# Minibinder variants against a Paracoccus MarR family regulator

The target was a MarR family winged helix-turn-helix transcriptional regulator from Paracoccus, possibly a single domain of it. Its binding site was mostly helical, mixing nonpolar patches with charged side chains, many of them arginines.

Target sequence: MSLSPLPTSLAGLLHVTSRALSRSIEERTRDRALSSSQWRLLVVLLKQGPMRQVRLAEALGVEPISVSRLVDRMVQSGWVERTADPDDRRAHIVHPTPRATASLASLGNVAEATADLALADFSPQERADLVAMLRRLRLAERRALSGDRERQPAPGAHPDRLRPARPGGGLRGGREPPRRGG

Starting minibinder, 93 residues: GTGPFKELKKQVEDYLKEKKEEGDPDLDDFIAELEDDLRQFEEALNEYIDALGKSDETRLKAFVKLFLLRTDLKLSFMALQAIARRSAAKKAA

Predicted starting complex, target first:
Amino acid sequence: MSLSPLPTSLAGLLHVTSRALSRSIEERTRDRALSSSQWRLLVVLLKQGPMRQVRLAEALGVEPISVSRLVDRMVQSGWVERTADPDDRRAHIVHPTPRATASLASLGNVAEATADLALADFSPQERADLVAMLRRLRLAERRALSGDRERQPAPGAHPDRLRPARPGGGLRGGREPPRRGG
Amino acid sequence: GTGPFKELKKQVEDYLKEKKEEGDPDLDDFIAELEDDLRQFEEALNEYIDALGKSDETRLKAFVKLFLLRTDLKLSFMALQAIARRSAAKKAA
């Protein structure tokens, strides 16, 4: 038994902080028997509509096998259902059930309220600055991932699994317009 | 009913107009994100208004979607406000 040491990197700190907030959401949804993973899946479906499991995995940033297992459990619990994709009968579309819709409606702003409590000592400006800094980081990482995907390096001296995040050198004002949709 | 959603939409629209007219390229990515969130919010608001004459289930689905997108819109709005203040302060120095 031991307590985990405090992270020594920004990435580690972000990871631990995100997990703590997820646990707080789970504690507030315990009476509804919703895990953090189930909550996030339902939010995606209710915001973006029914979708294929592969798209759902992409939206959640998790592996397809993990989403398949999660969806299986959620079908058994009555949170979602599958239907055949009319354009590809081998694919399944995941739908939220009326139970899921009602549950999220009654929970209202659980994630928003959880964040408000966690940030109670922050001024409104500090909260806005934090959101802006996190969005700047996300934009920089999206550009780095797009560049890496388009430019597969030849086999080189460094391992493929050690791809550091690129520094965000110019979230703005590049020669190209900002990337949007599609 | 829909009054608070329409008030938020108006606030964001007015702010976007102001910031786009200023032409500060440091804001371009944040403006683009807010415009996309506003578009989705607007679509969801119209869907909810259309759903008011439909089944309870249809109204509830539309409301939940609208409410979730409201949260996204508020975050994007806050982010643009913050970066605009930072950009203005940097230029004044």

Binder helix 3 ran past target Leu46 and Lys47, the stretch from Pro98 to Glu112, and the surface around Ala128 and Ala132. Binder helix 2 faced the target's arginines from Arg135 to Arg143. All structures and outcomes came from computational prediction, with nothing measured in an experiment. Each trial was compared with the parent, the best design up to that point.

## Trial 1: E57I

When the binder carried E57I, its predicted affinity fell sharply. Binder Glu57 had rested against target Pro98, but the variant could not be placed reliably, so no new contacts were available to explain the loss.

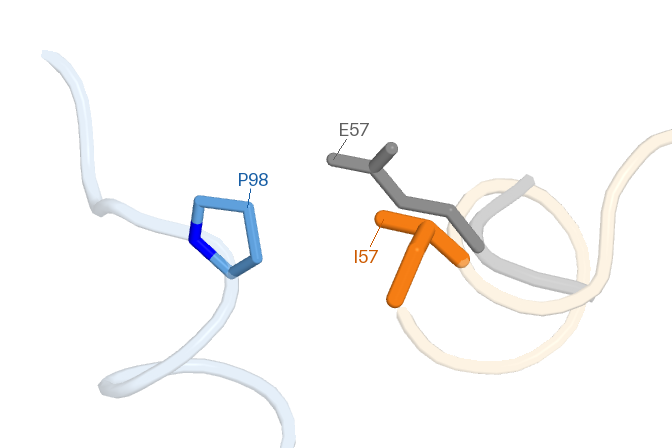
E57I overlaid on the parent's pose near target Pro98, with the old side chain gray, the new one orange and target residues blue. Each close-up shows one of several predicted models, with close polar atoms joined by dashes; the discussion ignores those that don't recur across predictions.

## Trial 2: K65V

Computed affinity following K65V turned out far lower. Binder Lys65 had lain against target Lys47, and the variant had no dependable binding mode. Valine, shorter and less suited to a helix, may have been a poor substitute for lysine's long stem.

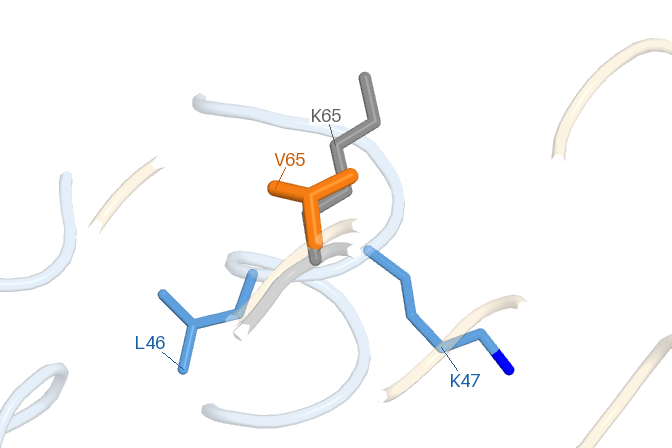
K65V overlaid on the parent's pose, with target Leu46 and Lys47.

## Trial 3: K61Y

Note: K61Y was expected to strengthen the complex. Binder Lys61 had only grazed target Thr101, whereas Tyr61 settled against both Leu46 and Thr101, suggesting that the ring covered this largely nonpolar patch better. Binder Val64 also gained contact with target Thr101, and binder Leu69 with target Lys47, although binder Arg70 lost its salt bridge to target Glu112. K61Y was carried forward.

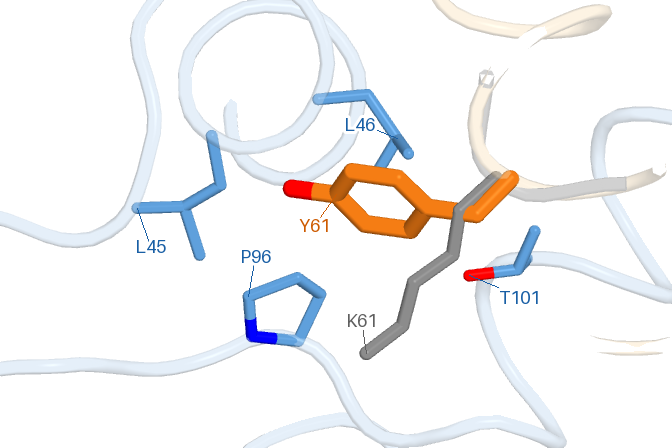
K61Y with target Leu45, Leu46, Pro96 and Thr101.

## Trial 4: A82F

A82F vs. the parent: much weaker predicted binding. Binder Ala82 had sat against target Ala128. Phe82 reached Asp129 and Ala132 as well, and the bridge from binder Arg70 to target Glu112 returned. These added contacts did not explain the drop, though the ring may have crowded closely spaced helices.

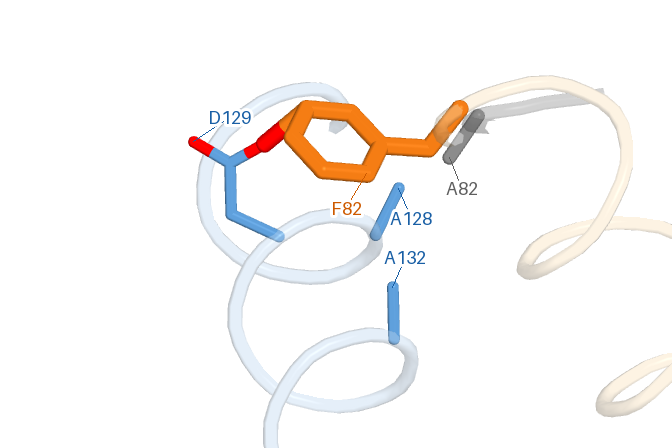
A82F with target Ala128, Asp129 and Ala132.

## Trial 5: R86L

Variant R86L, modelled against the target, showed a gain in affinity. Binder Arg86 had held a positive charge near target Arg136. Leu86 only brushed target Asp129 and Met133, so relief of repulsion seemed a likelier cause than new packing. Binder Met78 picked up target Val131, while binder Glu33 lost its bridge to target Arg138 and binder Phe67 left target Gly108. The parent became K61Y/R86L.

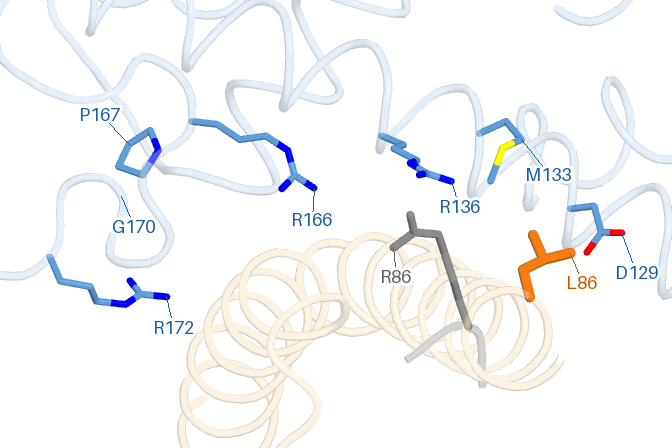
R86L with target residues including Asp129, Met133 and Arg136.

## Trial 6: V64N

With V64N in the binder, predicted affinity fell. Binder Val64 had contacted target Leu46, Thr101 and Ala105; in a shifted pose, Asn64 met Leu104 and Ala105. Binder Glu57 came away from target Pro98, and binder Leu60 from target Thr101 and Ala102. The polar amide probably fitted poorly beside target Leu46.

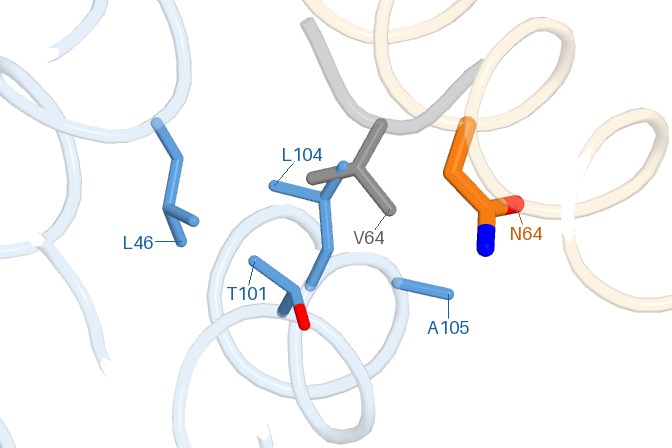
V64N with target Leu46, Thr101, Leu104 and Ala105.

## Trial 7: E57D

Modelled affinity following E57D came out much lower. The parent's Glu57 touched target Pro98, while the variant's placement was uncertain. Aspartate kept the negative charge, which suggested that glutamate's reach or greater helix propensity mattered.

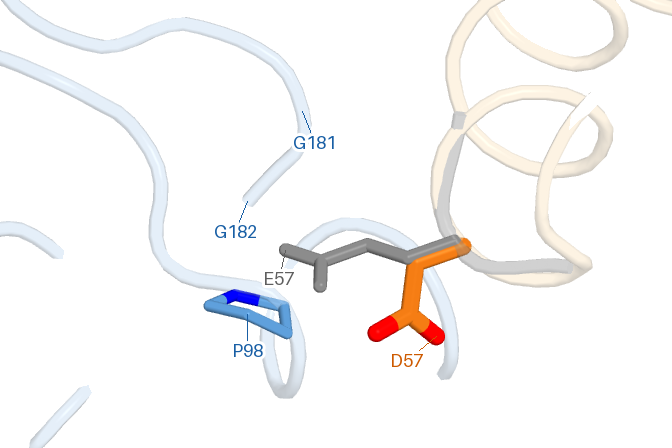
E57D overlaid on the parent's pose, with target Pro98, Gly181 and Gly182.

## Trial 8: A79M

Note: A79M was expected to weaken the complex greatly. Binder Ala79 had been tucked against target Ala132, and no trustworthy arrangement emerged with methionine. Facing alanines let helices approach closely, so there may have been no room for a long side chain.

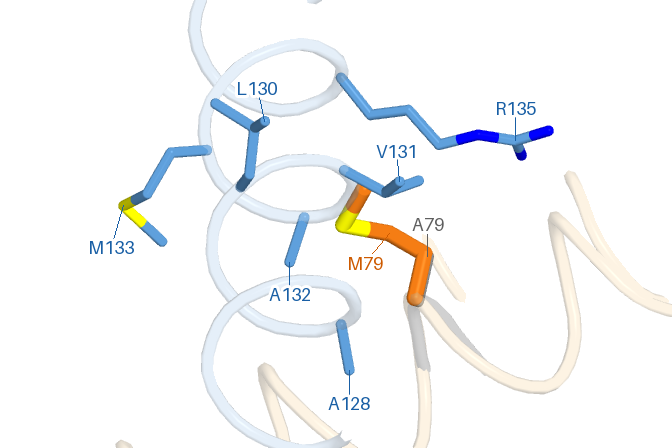
A79M overlaid on the parent's pose, with target residues including Val131, Ala132 and Arg135.

## Trial 9: L69Y

L69Y vs. the parent: weaker computed binding. Binder Tyr69 retained leucine's contact with target Lys47 and added a hydrogen bond to that residue's backbone. However, the pose moved and binder Asp72 lost its packing against the same lysine. Accommodating the ring may have cost more than the hydrogen bond returned.

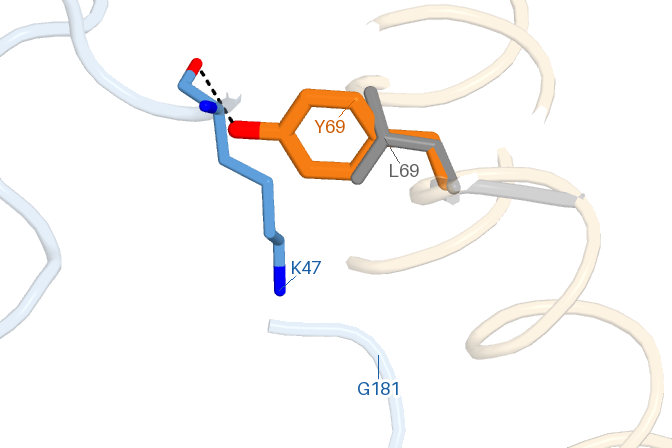
L69Y with target Lys47 and Gly181, the parent overlaid on the variant's pose.

## Trial 10: L69S

Variant L69S, modelled against the target, showed a large loss in affinity. Binder Leu69 had leaned on target Lys47, whereas the serine variant found no reliable position. A small polar group probably could not cover the lysine's hydrocarbon stem.

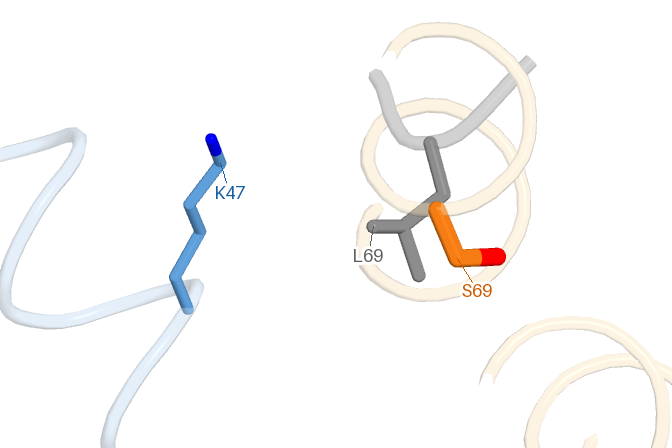
L69S with target Lys47.

## Trial 11: E57I

When the K61Y/R86L binder carried E57I, its predicted affinity fell. Binder Ile57 preserved glutamate's contact with target Pro98, but binder Asp72 no longer nestled against target Lys47. The penalty was milder than in the starting design, yet touching the proline was apparently not enough to replace glutamate.

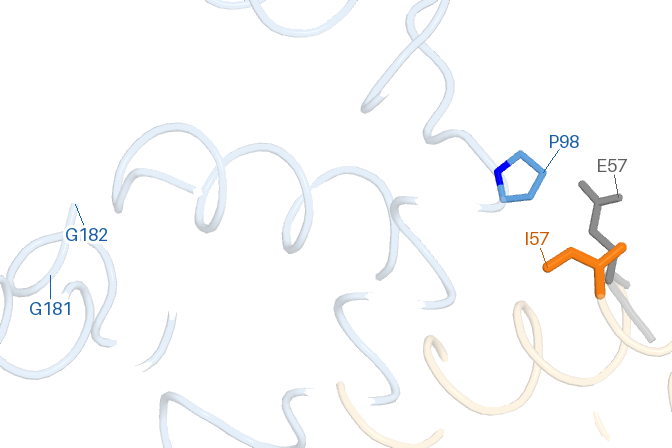
E57I with target Pro98, Gly181 and Gly182.

## Trial 12: V64T

Predicted affinity following V64T was essentially unchanged. Binder Thr64 kept valine's contact with target Leu46 but gave up Thr101 and Ala105, while binder Phe67 regained target Gly108. Set beside V64N, this suggested that a valine-like branched shape reaching Leu46 mattered more than strict hydrophobicity. The parent kept Val64.

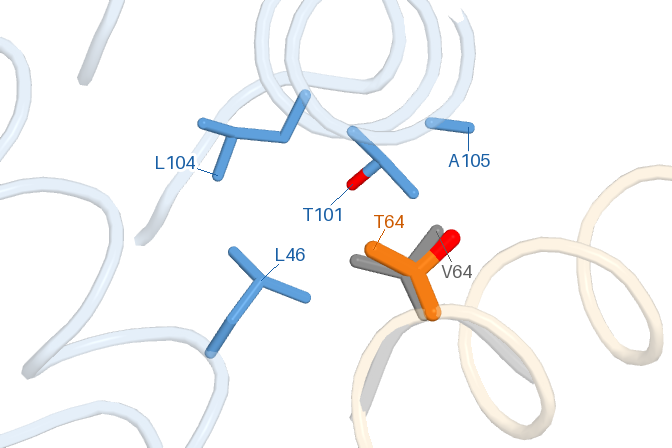
V64T with target Leu46, Thr101, Leu104 and Ala105.

## Trial 13: D29W

Note: D29W was expected to weaken the complex severely. Asp29, on binder helix 2, had touched target Leu139 and formed a salt bridge with Arg143; Trp29 kept only the leucine contact. The pose shifted, separating binder Glu33 from target Leu139 and binder Met78 from target Val131. Both the lost charge pair and the added bulk may have contributed.

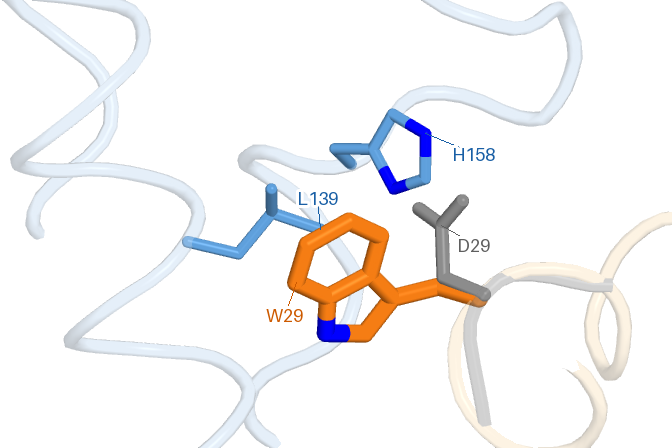
D29W with target Leu139 and His158, the parent overlaid on the variant's pose.

## Trial 14: L69Q

L69Q vs. the parent: far weaker predicted binding. The parent's Leu69 lay against target Lys47, but no convincing complex was obtained with glutamine. Together with the serine and tyrosine results, this pointed to a preference for a medium-sized aliphatic side chain.

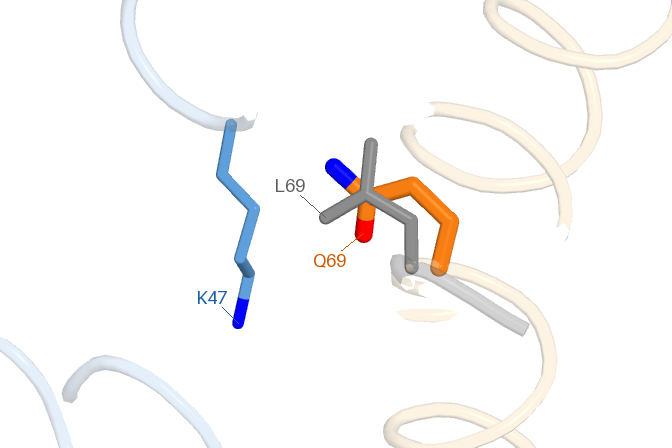
L69Q with target Lys47.

## Trial 15: F67N

Variant F67N, modelled against the target, gained affinity. Binder Phe67 had rested on target Asn109, in a loop, while Asn67 made no persistent target contact. The contacts therefore did not explain the gain; possibly a small polar residue suited this spot better than a hydrophobic ring. The parent became K61Y/F67N/R86L.

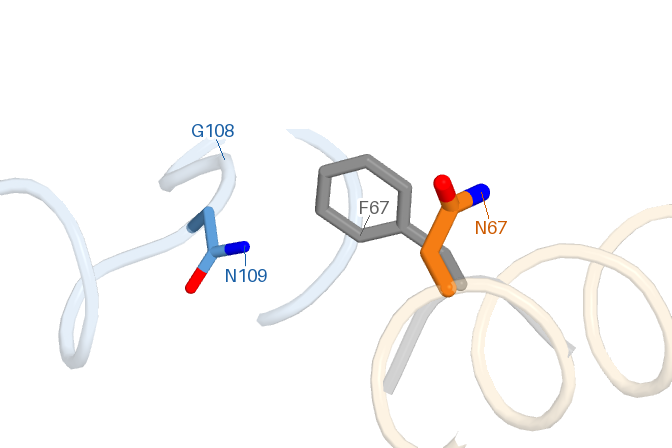
F67N with target Gly108 and Asn109.

## Trial 16: A82Y

With A82Y in the binder, computed affinity dropped. Binder Tyr82 exchanged alanine's contact with target Ala128 for Asp129 and Ala132. Binder Arg85 lost its contact with target Gln125 and its bridge to Asp129, and binder Phe30 left target Ala132, though binder Glu33 again paired with target Arg138. As with phenylalanine, the ring seemed too large for this position.

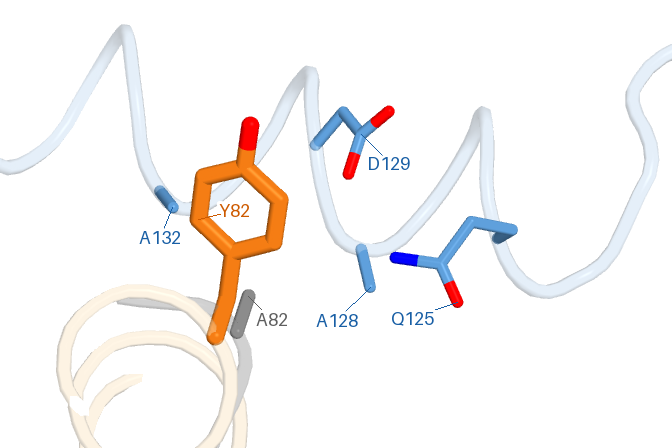
A82Y with target Gln125, Ala128, Asp129 and Ala132.

## Trial 17: I83W

Modelled affinity following I83W turned out about the same. Binder Ile83 had only skimmed target Ala132, Met133 and Arg136. Trp83 lay against that arginine and binder Leu86 reached target Asp129, but binder Lys90 brought a like charge near target Arg136, perhaps offsetting the extra packing. The mutation was not kept.

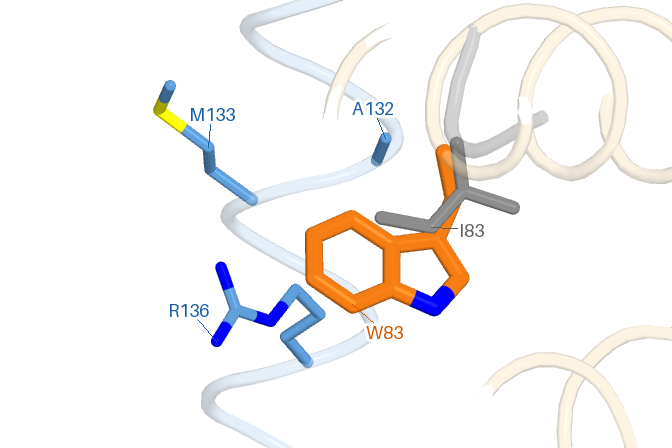
I83W with target Ala132, Met133 and Arg136.

## Trial 18: A79P

Note: A79P was expected to weaken the complex. In this parent, binder Ala79 contacted target Arg135, and Pro79 added Val131 and Ala132. Binder Glu33 regained its bridge to target Arg138, while binder Phe30 lost target Ala132. Proline lacks a backbone hydrogen-bond donor and probably strained helix 3, outweighing the new contacts.

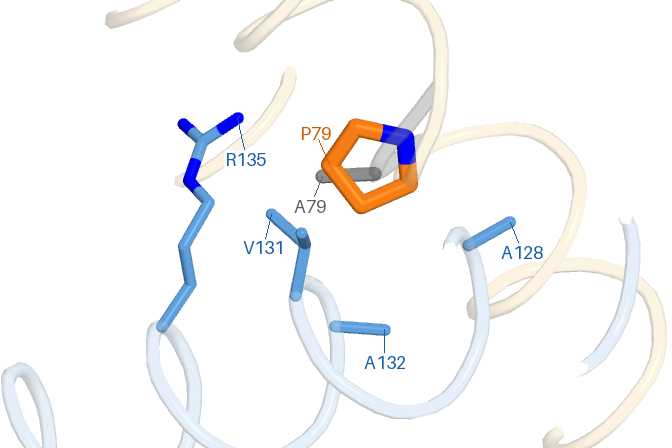
A79P with target Ala128, Val131, Ala132 and Arg135.

## The resulting design: K61Y/F67N/R86L

The best design overall was K61Y/F67N/R86L. Its predicted binding was far better than that of the starting design, and its interface was modelled with confidence.

Final sequence: GTGPFKELKKQVEDYLKEKKEEGDPDLDDFIAELEDDLRQFEEALNEYIDALGKSDETRLYAFVKLNLLRTDLKLSFMALQAIARLSAAKKAA

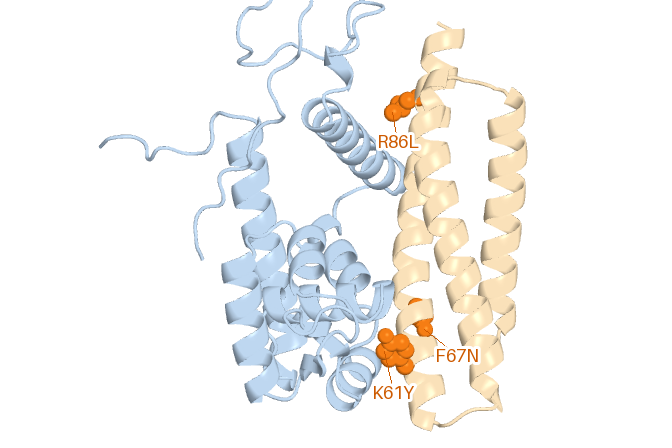
The whole final complex, with the target pale blue, the binder pale orange and the K61Y/F67N/R86L side chains as orange spheres.

## What the predictions favored for this target

Around target Leu46, Lys47 and Thr101, the predictions favored well-fitted packing from binder helix 3: an aromatic Tyr61, a compact branched valine or threonine at 64, the long Lys65 and the aliphatic Leu69. Beside target Pro98, binder Glu57 was preferred to isoleucine or aspartate. Binder Leu60, Leu68, Leu75 and Met78, along with Phe30 on helix 2, supplied further packing but were never varied.

Near the target's arginines, the predictions favored an acidic binder Asp29 opposite Arg143 and an uncharged Leu86 in place of arginine. The final model also contained untested salt bridges from binder Glu33, Asp72, Lys74 and Arg85 to target Arg135, Lys47, Glu112 and Asp129, respectively.

Alanine fared best at binder positions 79 and 82, facing the target helix that bore Ala128 and Ala132. Asparagine outranked phenylalanine at binder position 67, and position 83 tolerated tryptophan without benefit. The binder changes to avoid, by these predictions, were bulk at 79 or 82, proline at 79, polar or aromatic replacements at 69, asparagine at 64, valine at 65, tryptophan in place of the acid at 29, and positive charge near target Arg136.